A minibinder against the valyl-tRNA synthetase modifier

The target, the valyl-tRNA synthetase modifier: MQCLTHVMKLVAVLSTLLYLSNPLAASLVVDENYCNGVALIAHATAEARQRKTPILQWEENLRSLKGYGVKNKDNVLYNVLPAAIKEVHVVYSRRQSPRDAYVTSFKTCMDNNYGKAVVVK

The starting binder, 89 residues long: MIDVIAERVGKYSPEAGAEVKRRLEAAKTAEEVKAVYSYLERVLPGIFEEDEFLFFLFVLELARNFPPEERDEVLREMAEALERAKRRR

Predicted starting complex, target first:
């Protein structure tokens, strides 16, 4: 029939699964500084759109900054750049003003991501 | 980005914020933007070590205005200056 050994094994497996669900890069939890950084890039993205910079050129310009982030691992630029690049299409398609892009991006980040772990490479 | 930078600097020093705004609005080259960065290092020593967003904002100002071939040397010089300052502290 059942035995206490099987129950103990099940509890151990569940505990291991909970442990594996913990973020591997726990040193980077989304906080207000993270969301501010993403929002600042959204502001700059809206400015690039207003200057009529082609969207693919702007994305490449942002990607080309990654090398400086690696040298300054503590710099917020390195930590937020991937997330901010994902927002470029949204900012361009909505044709947001720089202020609106900042506010919307910051609020969305705080509402949806605050407190979550993010893996940064 | 100019107004964002000037407002942030202005919280440390209204005079520096006004000067940064004036000089960034007049800047035509990446080197002129670097000159504003260097000005801030002189008048507000340690500010780029204390305020990582300010360095980040200067990176964004360069990226939105200048192509990689013009901006990258300036970015390298600024990053190296920041690293030297961090080692001195």
């Amino acid at each position: 029939m059942q035995c206490l050994t099987h129950v103990m094994k099940l509890v151990a497996v569940l505990s291991t699964l909970l442990y594996l669900s913990n973020p591997l890069a726990a040193s980077l939890v989304v906080d207000e500084n993270y969301c501010n950084g993403v929002a600042l890039i959204a502001h700059a993205t809206a400015e690039a759109r207003q200057r009529k910079t082609p969207i693919l050129q702007w994305e490449e310009n942002l990607r080309s900054l990654k090398g400086y982030g690696v040298k300054n691992k503590d710099n917020v630029l390195y930590n937020v750049l991937p997330a901010a690049i994902k927002e470029v299409h949204v900012v361009y398609s909505r044709r947001q003003s720089p202020r609106d892009a900042y506010v919307t991006s910051f609020k969305t980040c705080m509402d949806n991501n605050y407190g979550k772990a993010v893996v940064v490479k | 980005m100019i107004d964002v930078i000037a407002e942030r600097v202005g919280k440390y020093s209204p005079e520096a914020g006004a000067e940064v705004k004036r000089r960034l609005e007049a800047a035509k080259t990446a080197e002129e933007v670097k000159a504003v960065y260097s000005y801030l290092e002189r008048v507000l020593p340690g500010i780029f070590e204390e305020d990582e967003f300010l360095f980040f904002l200067f990176v964004l100002e360069l990226a939105r205005n200048f192509p990689p071939e013009e901006r990258d040397e300036v970015l390298r010089e600024m990053a190296e200056a920041l690293e030297r300052a961090k080692r001195r502290r």

The site is mostly helical. On the target, Leu40, Ile41, Leu65, Val76 and Leu77 form a hydrophobic patch, bordered by His43, Glu47, Arg51, Trp58, Asn61, Ser64 and Tyr68. The binder lays its fourth helix across this patch, using Phe53, Phe56, Leu57, Val59, Leu60 and Ala63. Its Met1 and Val4 meet target His43, while Arg71 and Leu75 of its fifth helix reach the target stretch from Asn61 to Tyr68. All the structures are models, so every effect on binding is a prediction rather than a measurement. Each variant is made from, and compared with, the best design so far, the incumbent.

L75V, in the fifth helix, leaves predicted binding about the same, and the starting design stays. Valine rests against target Tyr68 as leucine does, and binder Leu60 picks up target Leu40. The tyrosine seems content with either aliphatic partner.

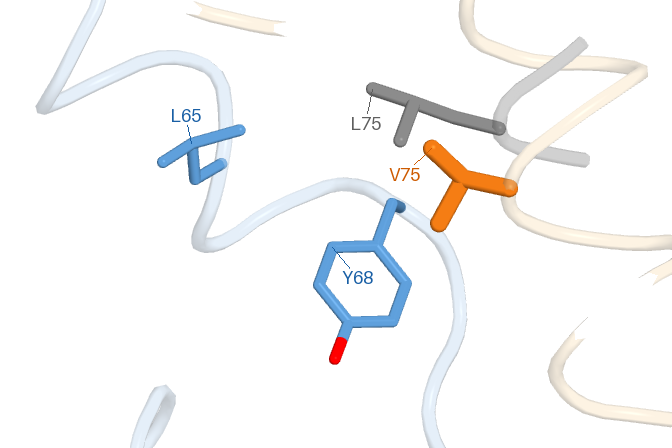
L75V beside target Leu65 and Tyr68, with the old side chain in gray, the new one in orange and target residues in blue. Each close-up shows one of several predicted models, with close polar atoms joined by dashes; the text goes by what most predictions agree on, which may be fewer bonds.

R76E/K86R, both in the fifth helix, is predicted to strengthen binding and becomes the incumbent. Position 76 only grazes target Tyr68 before and after, and position 86 trades a marginal contact with target Asn72 for one with Asp74. Elsewhere, the backbone of binder Ala63 gains a hydrogen bond to target Asn61, while binder Phe53 and Phe56 lose target Gly37 and Val76, respectively. Better charge matching may contribute, but the contacts explain little, and neither mutation can be credited alone.

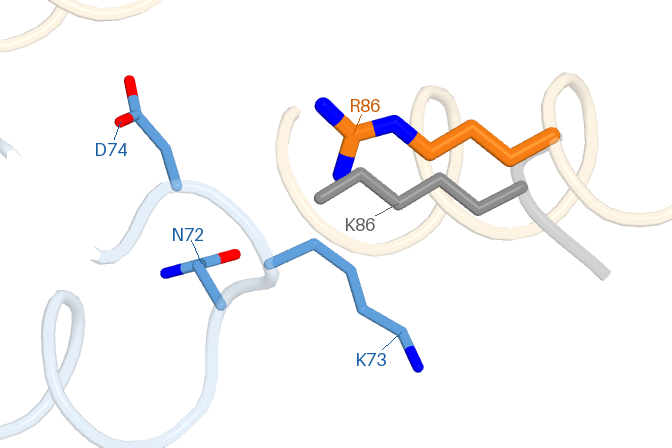
K86R with target Asn72, Lys73 and Asp74.

V59L, in the fourth helix, is expected to hurt and is dropped. Valine sits against target Leu65, whereas leucine only skims Leu65, Tyr68 and Leu77. New contacts from binder Glu76 and Arg86 do not make up the difference. The compact, branched valine probably fits this space better than a longer side chain.

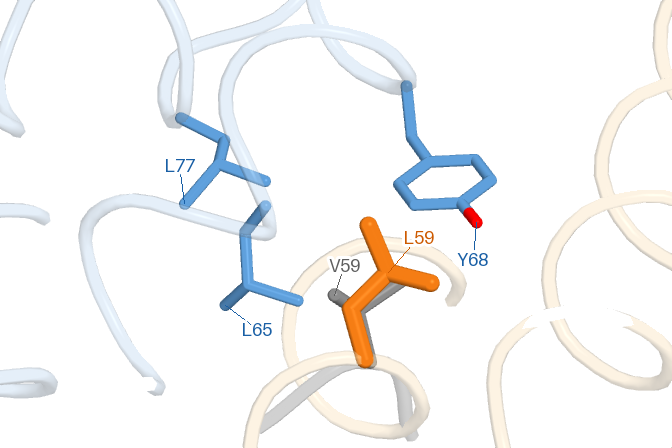
V59L with target Leu65, Tyr68 and Leu77.

R71Y, in the fifth helix, comes out behind in the prediction, so arginine stays. Tyrosine keeps the hydrogen bond to the backbone of target Asn61 and leans on Leu65, but gives up the hydrogen bond to Ser64. A flexible side chain with several donors appears better suited to this polar edge.

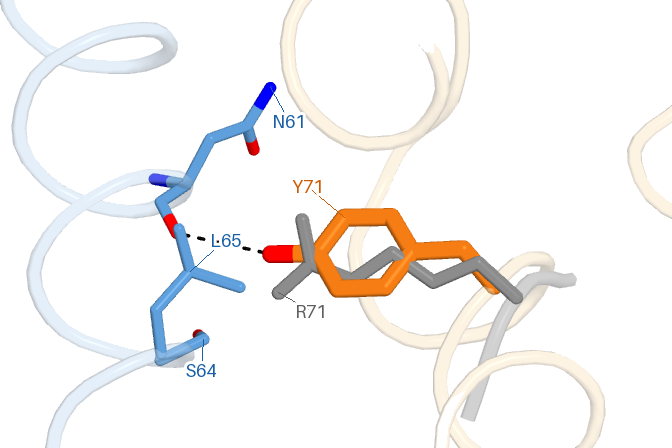
R71Y with target Asn61, Ser64 and Leu65.

R64N, near the end of the fourth helix, is computed to be favorable and is carried forward. The arginine forms a salt bridge with target Glu47 but also brings its positive charge close to target Arg51. Asparagine hydrogen-bonds to Glu47, stays against Trp58 and packs with Arg51. Relief from repulsion plausibly outweighs losing both the salt bridge and the backbone hydrogen bond from binder Ala63.

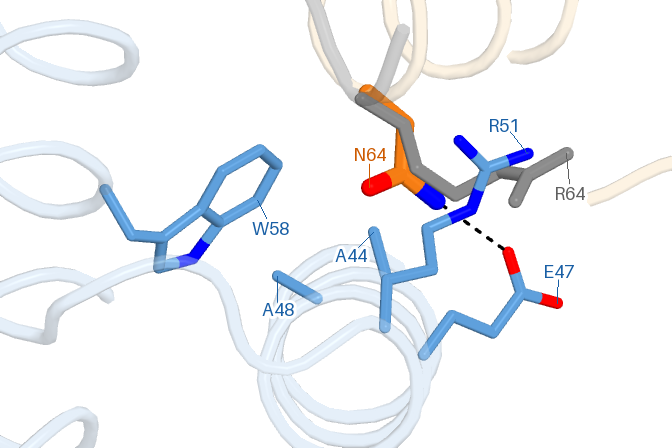
R64N among target Ala44, Glu47, Ala48, Arg51 and Trp58.

With E76D/E80Y, in the fifth helix, the prediction hardly moves, and the incumbent stands. In the incumbent's model, binder Glu76 now forms a salt bridge with target Lys71; aspartate hydrogen-bonds to target Tyr68 instead. Position 80 has no lasting contact either way, so this may be an even exchange of peripheral polar interactions.

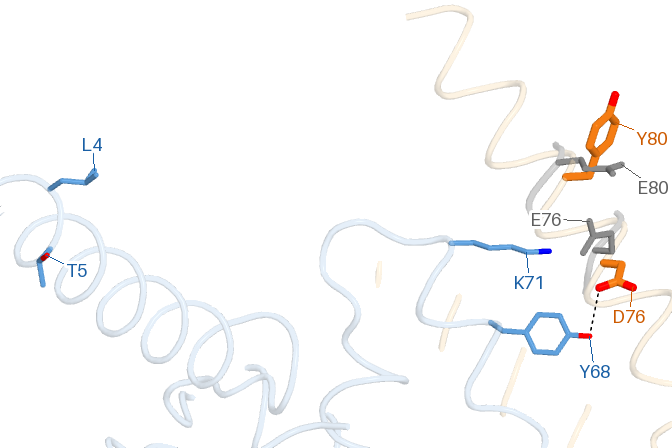
E76D/E80Y with target Leu4, Thr5, Tyr68 and Lys71.

M1R, at the binder's N-terminus, is predicted to weaken binding severely and is discarded. Methionine lies against target His43 and Ala44, with its backbone hydrogen-bonded to Glu47. Arginine replaces all this with a salt bridge to Glu47, and the pose shifts: binder Val4 leaves His43, binder Phe56 and Leu57 leave target Leu40, and binder Glu52 settles on target Asp74 and Asn75. The methionine's nonpolar packing seems to help seat the binder as a whole.

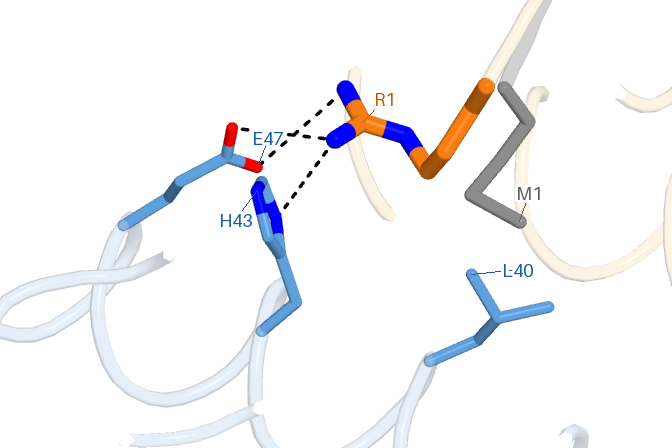
M1R with target Leu40, His43 and Glu47, the old binder superimposed on the new pose.

F55Y/A63E, both in the fourth helix, comes out far behind in the prediction and is not kept. In the incumbent, Phe55 touches target Tyr68 and Ala63 sits on target Leu65. The variant cannot be placed reliably, so there are no new contacts to read. A carboxylate facing leucine could be costly, but this pair does not separate that from the added hydroxyl.

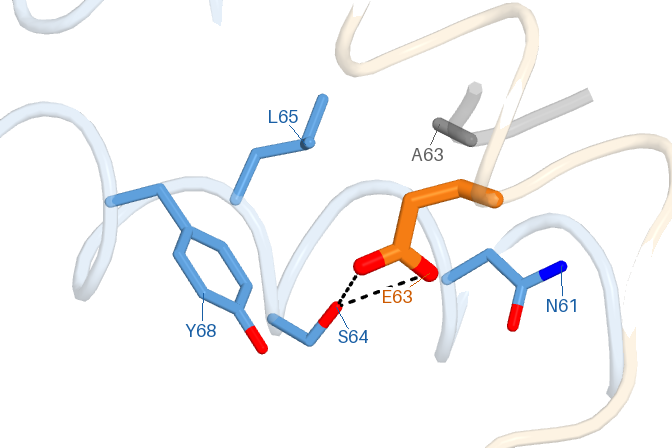
A63E with target Asn61, Ser64, Leu65 and Tyr68.

E52L/L60S, in the same helix, is computed to be highly unfavorable and is also dropped. Glu52 only brushes target Val76, whereas Leu60 covers target Leu40 and Ile41, and the variant has no trustworthy binding mode. Putting a small polar serine on the hydrophobic patch is the likelier cause, though the two mutations are not tested apart.

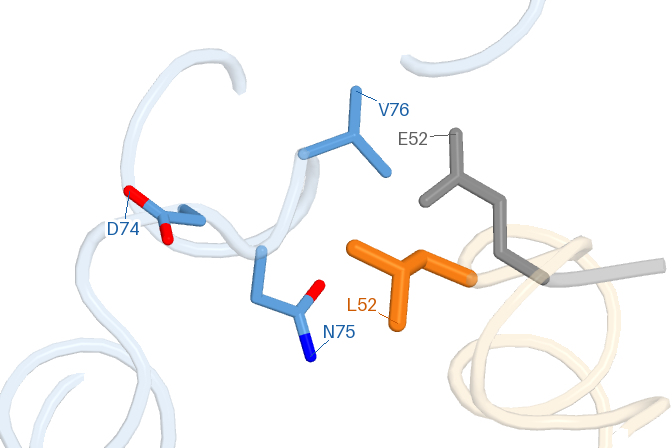
E52L with target Asp74, Asn75 and Val76.

L57W, also in the fourth helix, is expected to hurt badly, and leucine stays. Both side chains contact target Leu40, but with tryptophan binder Met1 loses target His43, while binder Ala63 regains its backbone hydrogen bond to target Asn61. The bulky indole may disturb the N-terminal packing, although these changes are modest for so large an effect.

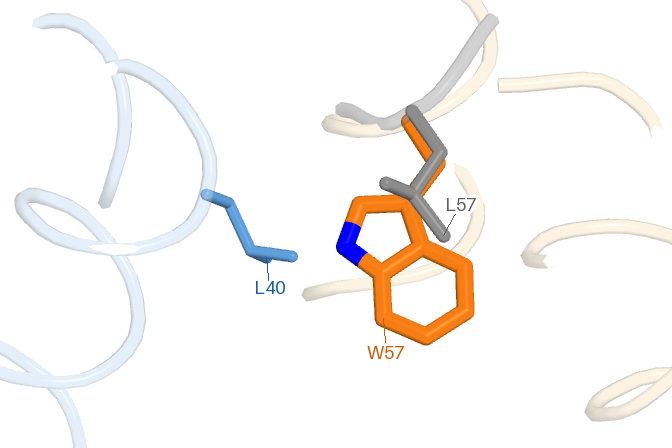
L57W with target Leu40.

A63Y, further along that helix, is predicted to impair binding and is set aside. Tyrosine keeps alanine's contact with target Leu65, adds Asn61 and hydrogen-bonds to Ser64. Binder Arg71, however, loses its hold on both Ser64 and Leu65. The ring apparently makes its contacts at the expense of a more useful neighbor.

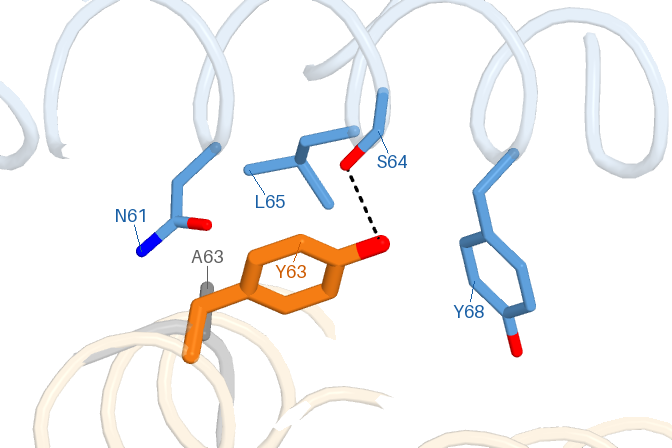
A63Y with target Asn61, Ser64, Leu65 and Tyr68.

Back at the N-terminus, M1Q falls far behind in the prediction, so methionine remains. Glutamine is similar in length but polar, and it merely skims target Leu40, His43 and Ala44, without the backbone hydrogen bond to Glu47. Binder Val4, Phe56 and Arg71 also lose packing. Together with M1R, this suggests that the position needs hydrophobic character as well as reach.

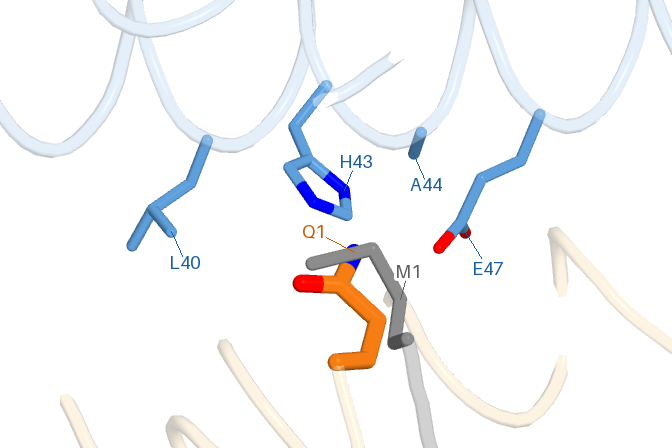
M1Q with target Leu40, His43, Ala44 and Glu47.

F53K, early in the fourth helix, is computed to be roughly neutral and is not adopted. Phenylalanine spreads over target Asn33, Asn36, Leu40 and Val76. Lysine hydrogen-bonds to both asparagines and lies along Asn36 and Leu77. Meanwhile binder Phe56 exchanges target Gly37 and Leu40 for Tyr78, and binder Arg71 slips off target Leu65. At this partly polar rim, hydrogen bonds seem able to offset lost packing.

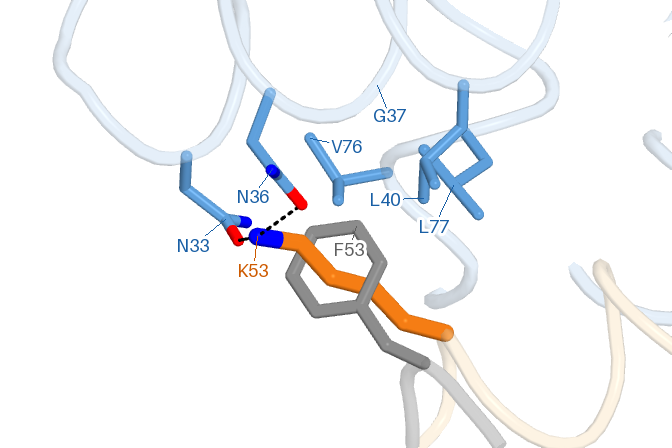
F53K among target Asn33, Asn36, Gly37, Leu40, Val76 and Leu77.

A35E, in the third helix, is predicted to improve binding and joins the incumbent. Neither alanine nor glutamate makes a persistent contact with the target, so the interface does not explain the gain. An effect on the binder's own helices or on its overall charge is possible, but that is conjecture.

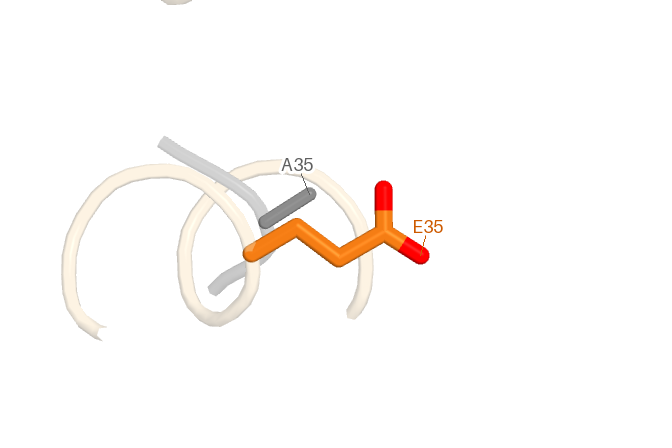
A35E, with no target residue near enough to be drawn.

E52K/L57I, in the fourth helix, makes no appreciable difference to predicted binding, and the incumbent is retained. Glu52 has only glancing contacts with target Asp74, Asn75 and Val76, and lysine gives these up. Isoleucine meets target Leu40 as leucine does. Set beside L57W, this suggests that position 57 accepts another aliphatic side chain of the same size.

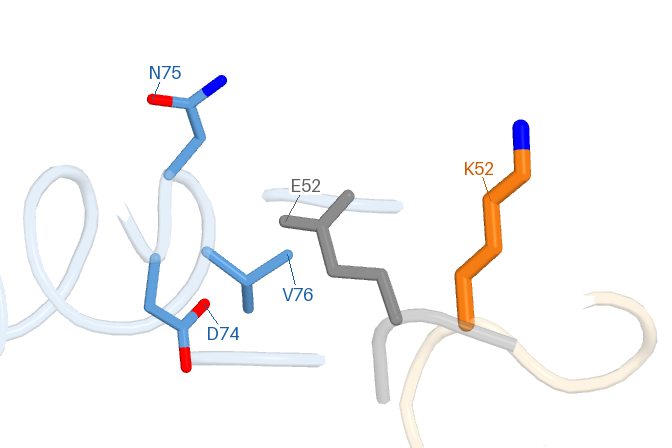
E52K with target Asp74, Asn75 and Val76.

V4N, in the first helix, is predicted to weaken binding and is dropped. Valine presses against target His43, while asparagine makes only faint contact with it and with Leu40. As at position 1, this part of the target appears to prefer a nonpolar partner.

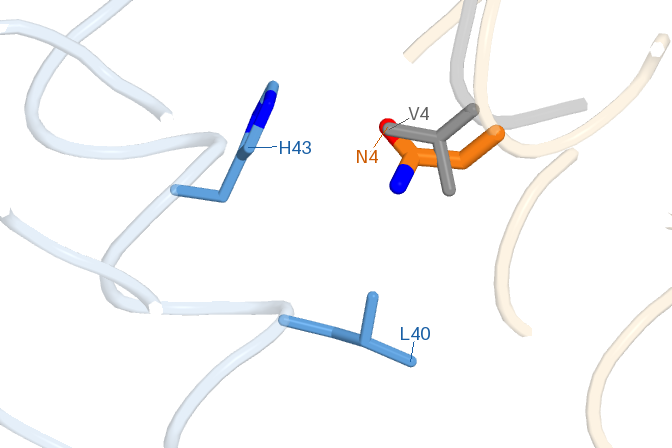
V4N with target Leu40 and His43.

F55Y on its own is computed to be strongly unfavorable, so phenylalanine stays. In this incumbent the ring lightly touches target Tyr68 and Asn75, and tyrosine is just as loosely placed by Asn72 and Asn75. Such slight contacts do not explain the loss, though the hydroxyl may be awkward to accommodate. This mutation could by itself account for the poor prediction for F55Y/A63E, which leaves the effect of A63E unknown.

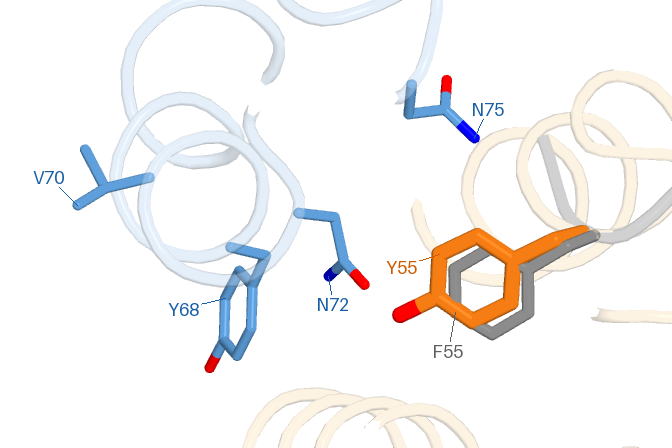
F55Y with target Tyr68, Val70, Asn72 and Asn75.

V59F, in the middle of the fourth helix, is predicted to impair binding greatly and is not kept. The ring lands on target Tyr68 and abandons valine's contact with Leu65. Both larger residues tried here lose that close packing, and the bulkier one fares worse, which points to a tight limit on size.

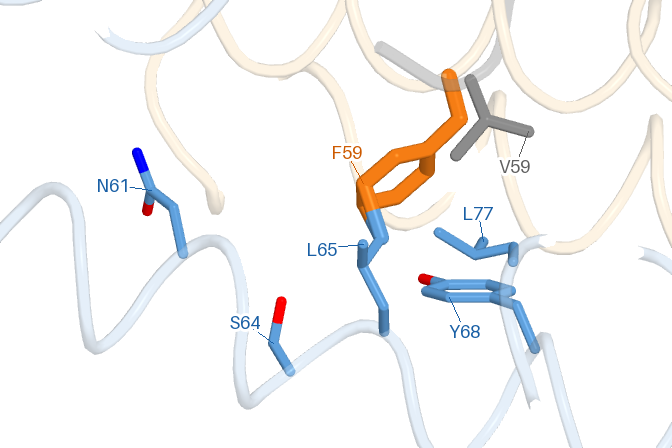
V59F among target Asn61, Ser64, Leu65, Tyr68 and Leu77.

The best design overall carries A35E/R64N/R76E/K86R. It comes out far ahead of the start in the prediction, and its interface is modeled with confidence.

Its sequence: MIDVIAERVGKYSPEAGAEVKRRLEAAKTAEEVKEVYSYLERVLPGIFEEDEFLFFLFVLELANNFPPEERDEVLEEMAEALERARRRR

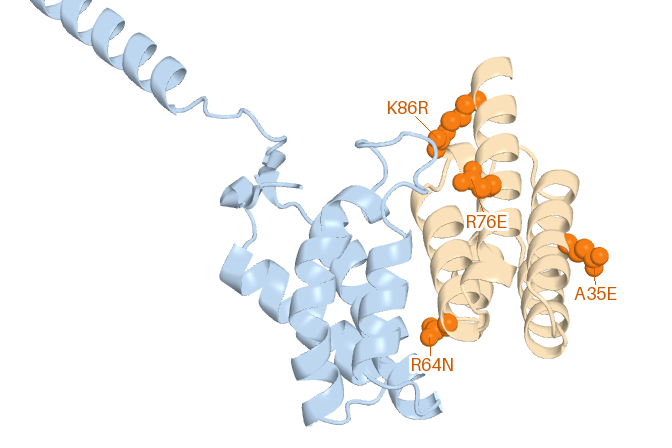
The final complex, with the target in pale blue, the binder in pale orange and the side chains that differ from the start as orange spheres.

For this target, the predictions favor a hydrophobic helix with closely fitted side chains. Binder Phe56 and Leu60 cover target Leu40 and Ile41, though the case for keeping them rests mainly on their contacts, since neither is mutated alone. Beside them, the models prefer a medium aliphatic residue at 57, valine at 59 and alanine at 63 against target Leu65, and phenylalanine over tyrosine at 55. They also favor nonpolar Met1 and Val4 against target His43.

Around that core, the predictions favor polar residues matched to their surroundings: a neutral hydrogen-bonding side chain at binder position 64, near target Glu47 and Arg51, and arginine at 71 to reach target Ser64. Glu35 and the Glu76/Arg86 pair on the binder are expected to help for less clear reasons, while positions 52, 53, 75 and 80 show some tolerance. The changes to avoid are extra bulk at 57, 59 or 63, polar side chains at 1, 4 and probably 60, and a positive charge next to target Arg51.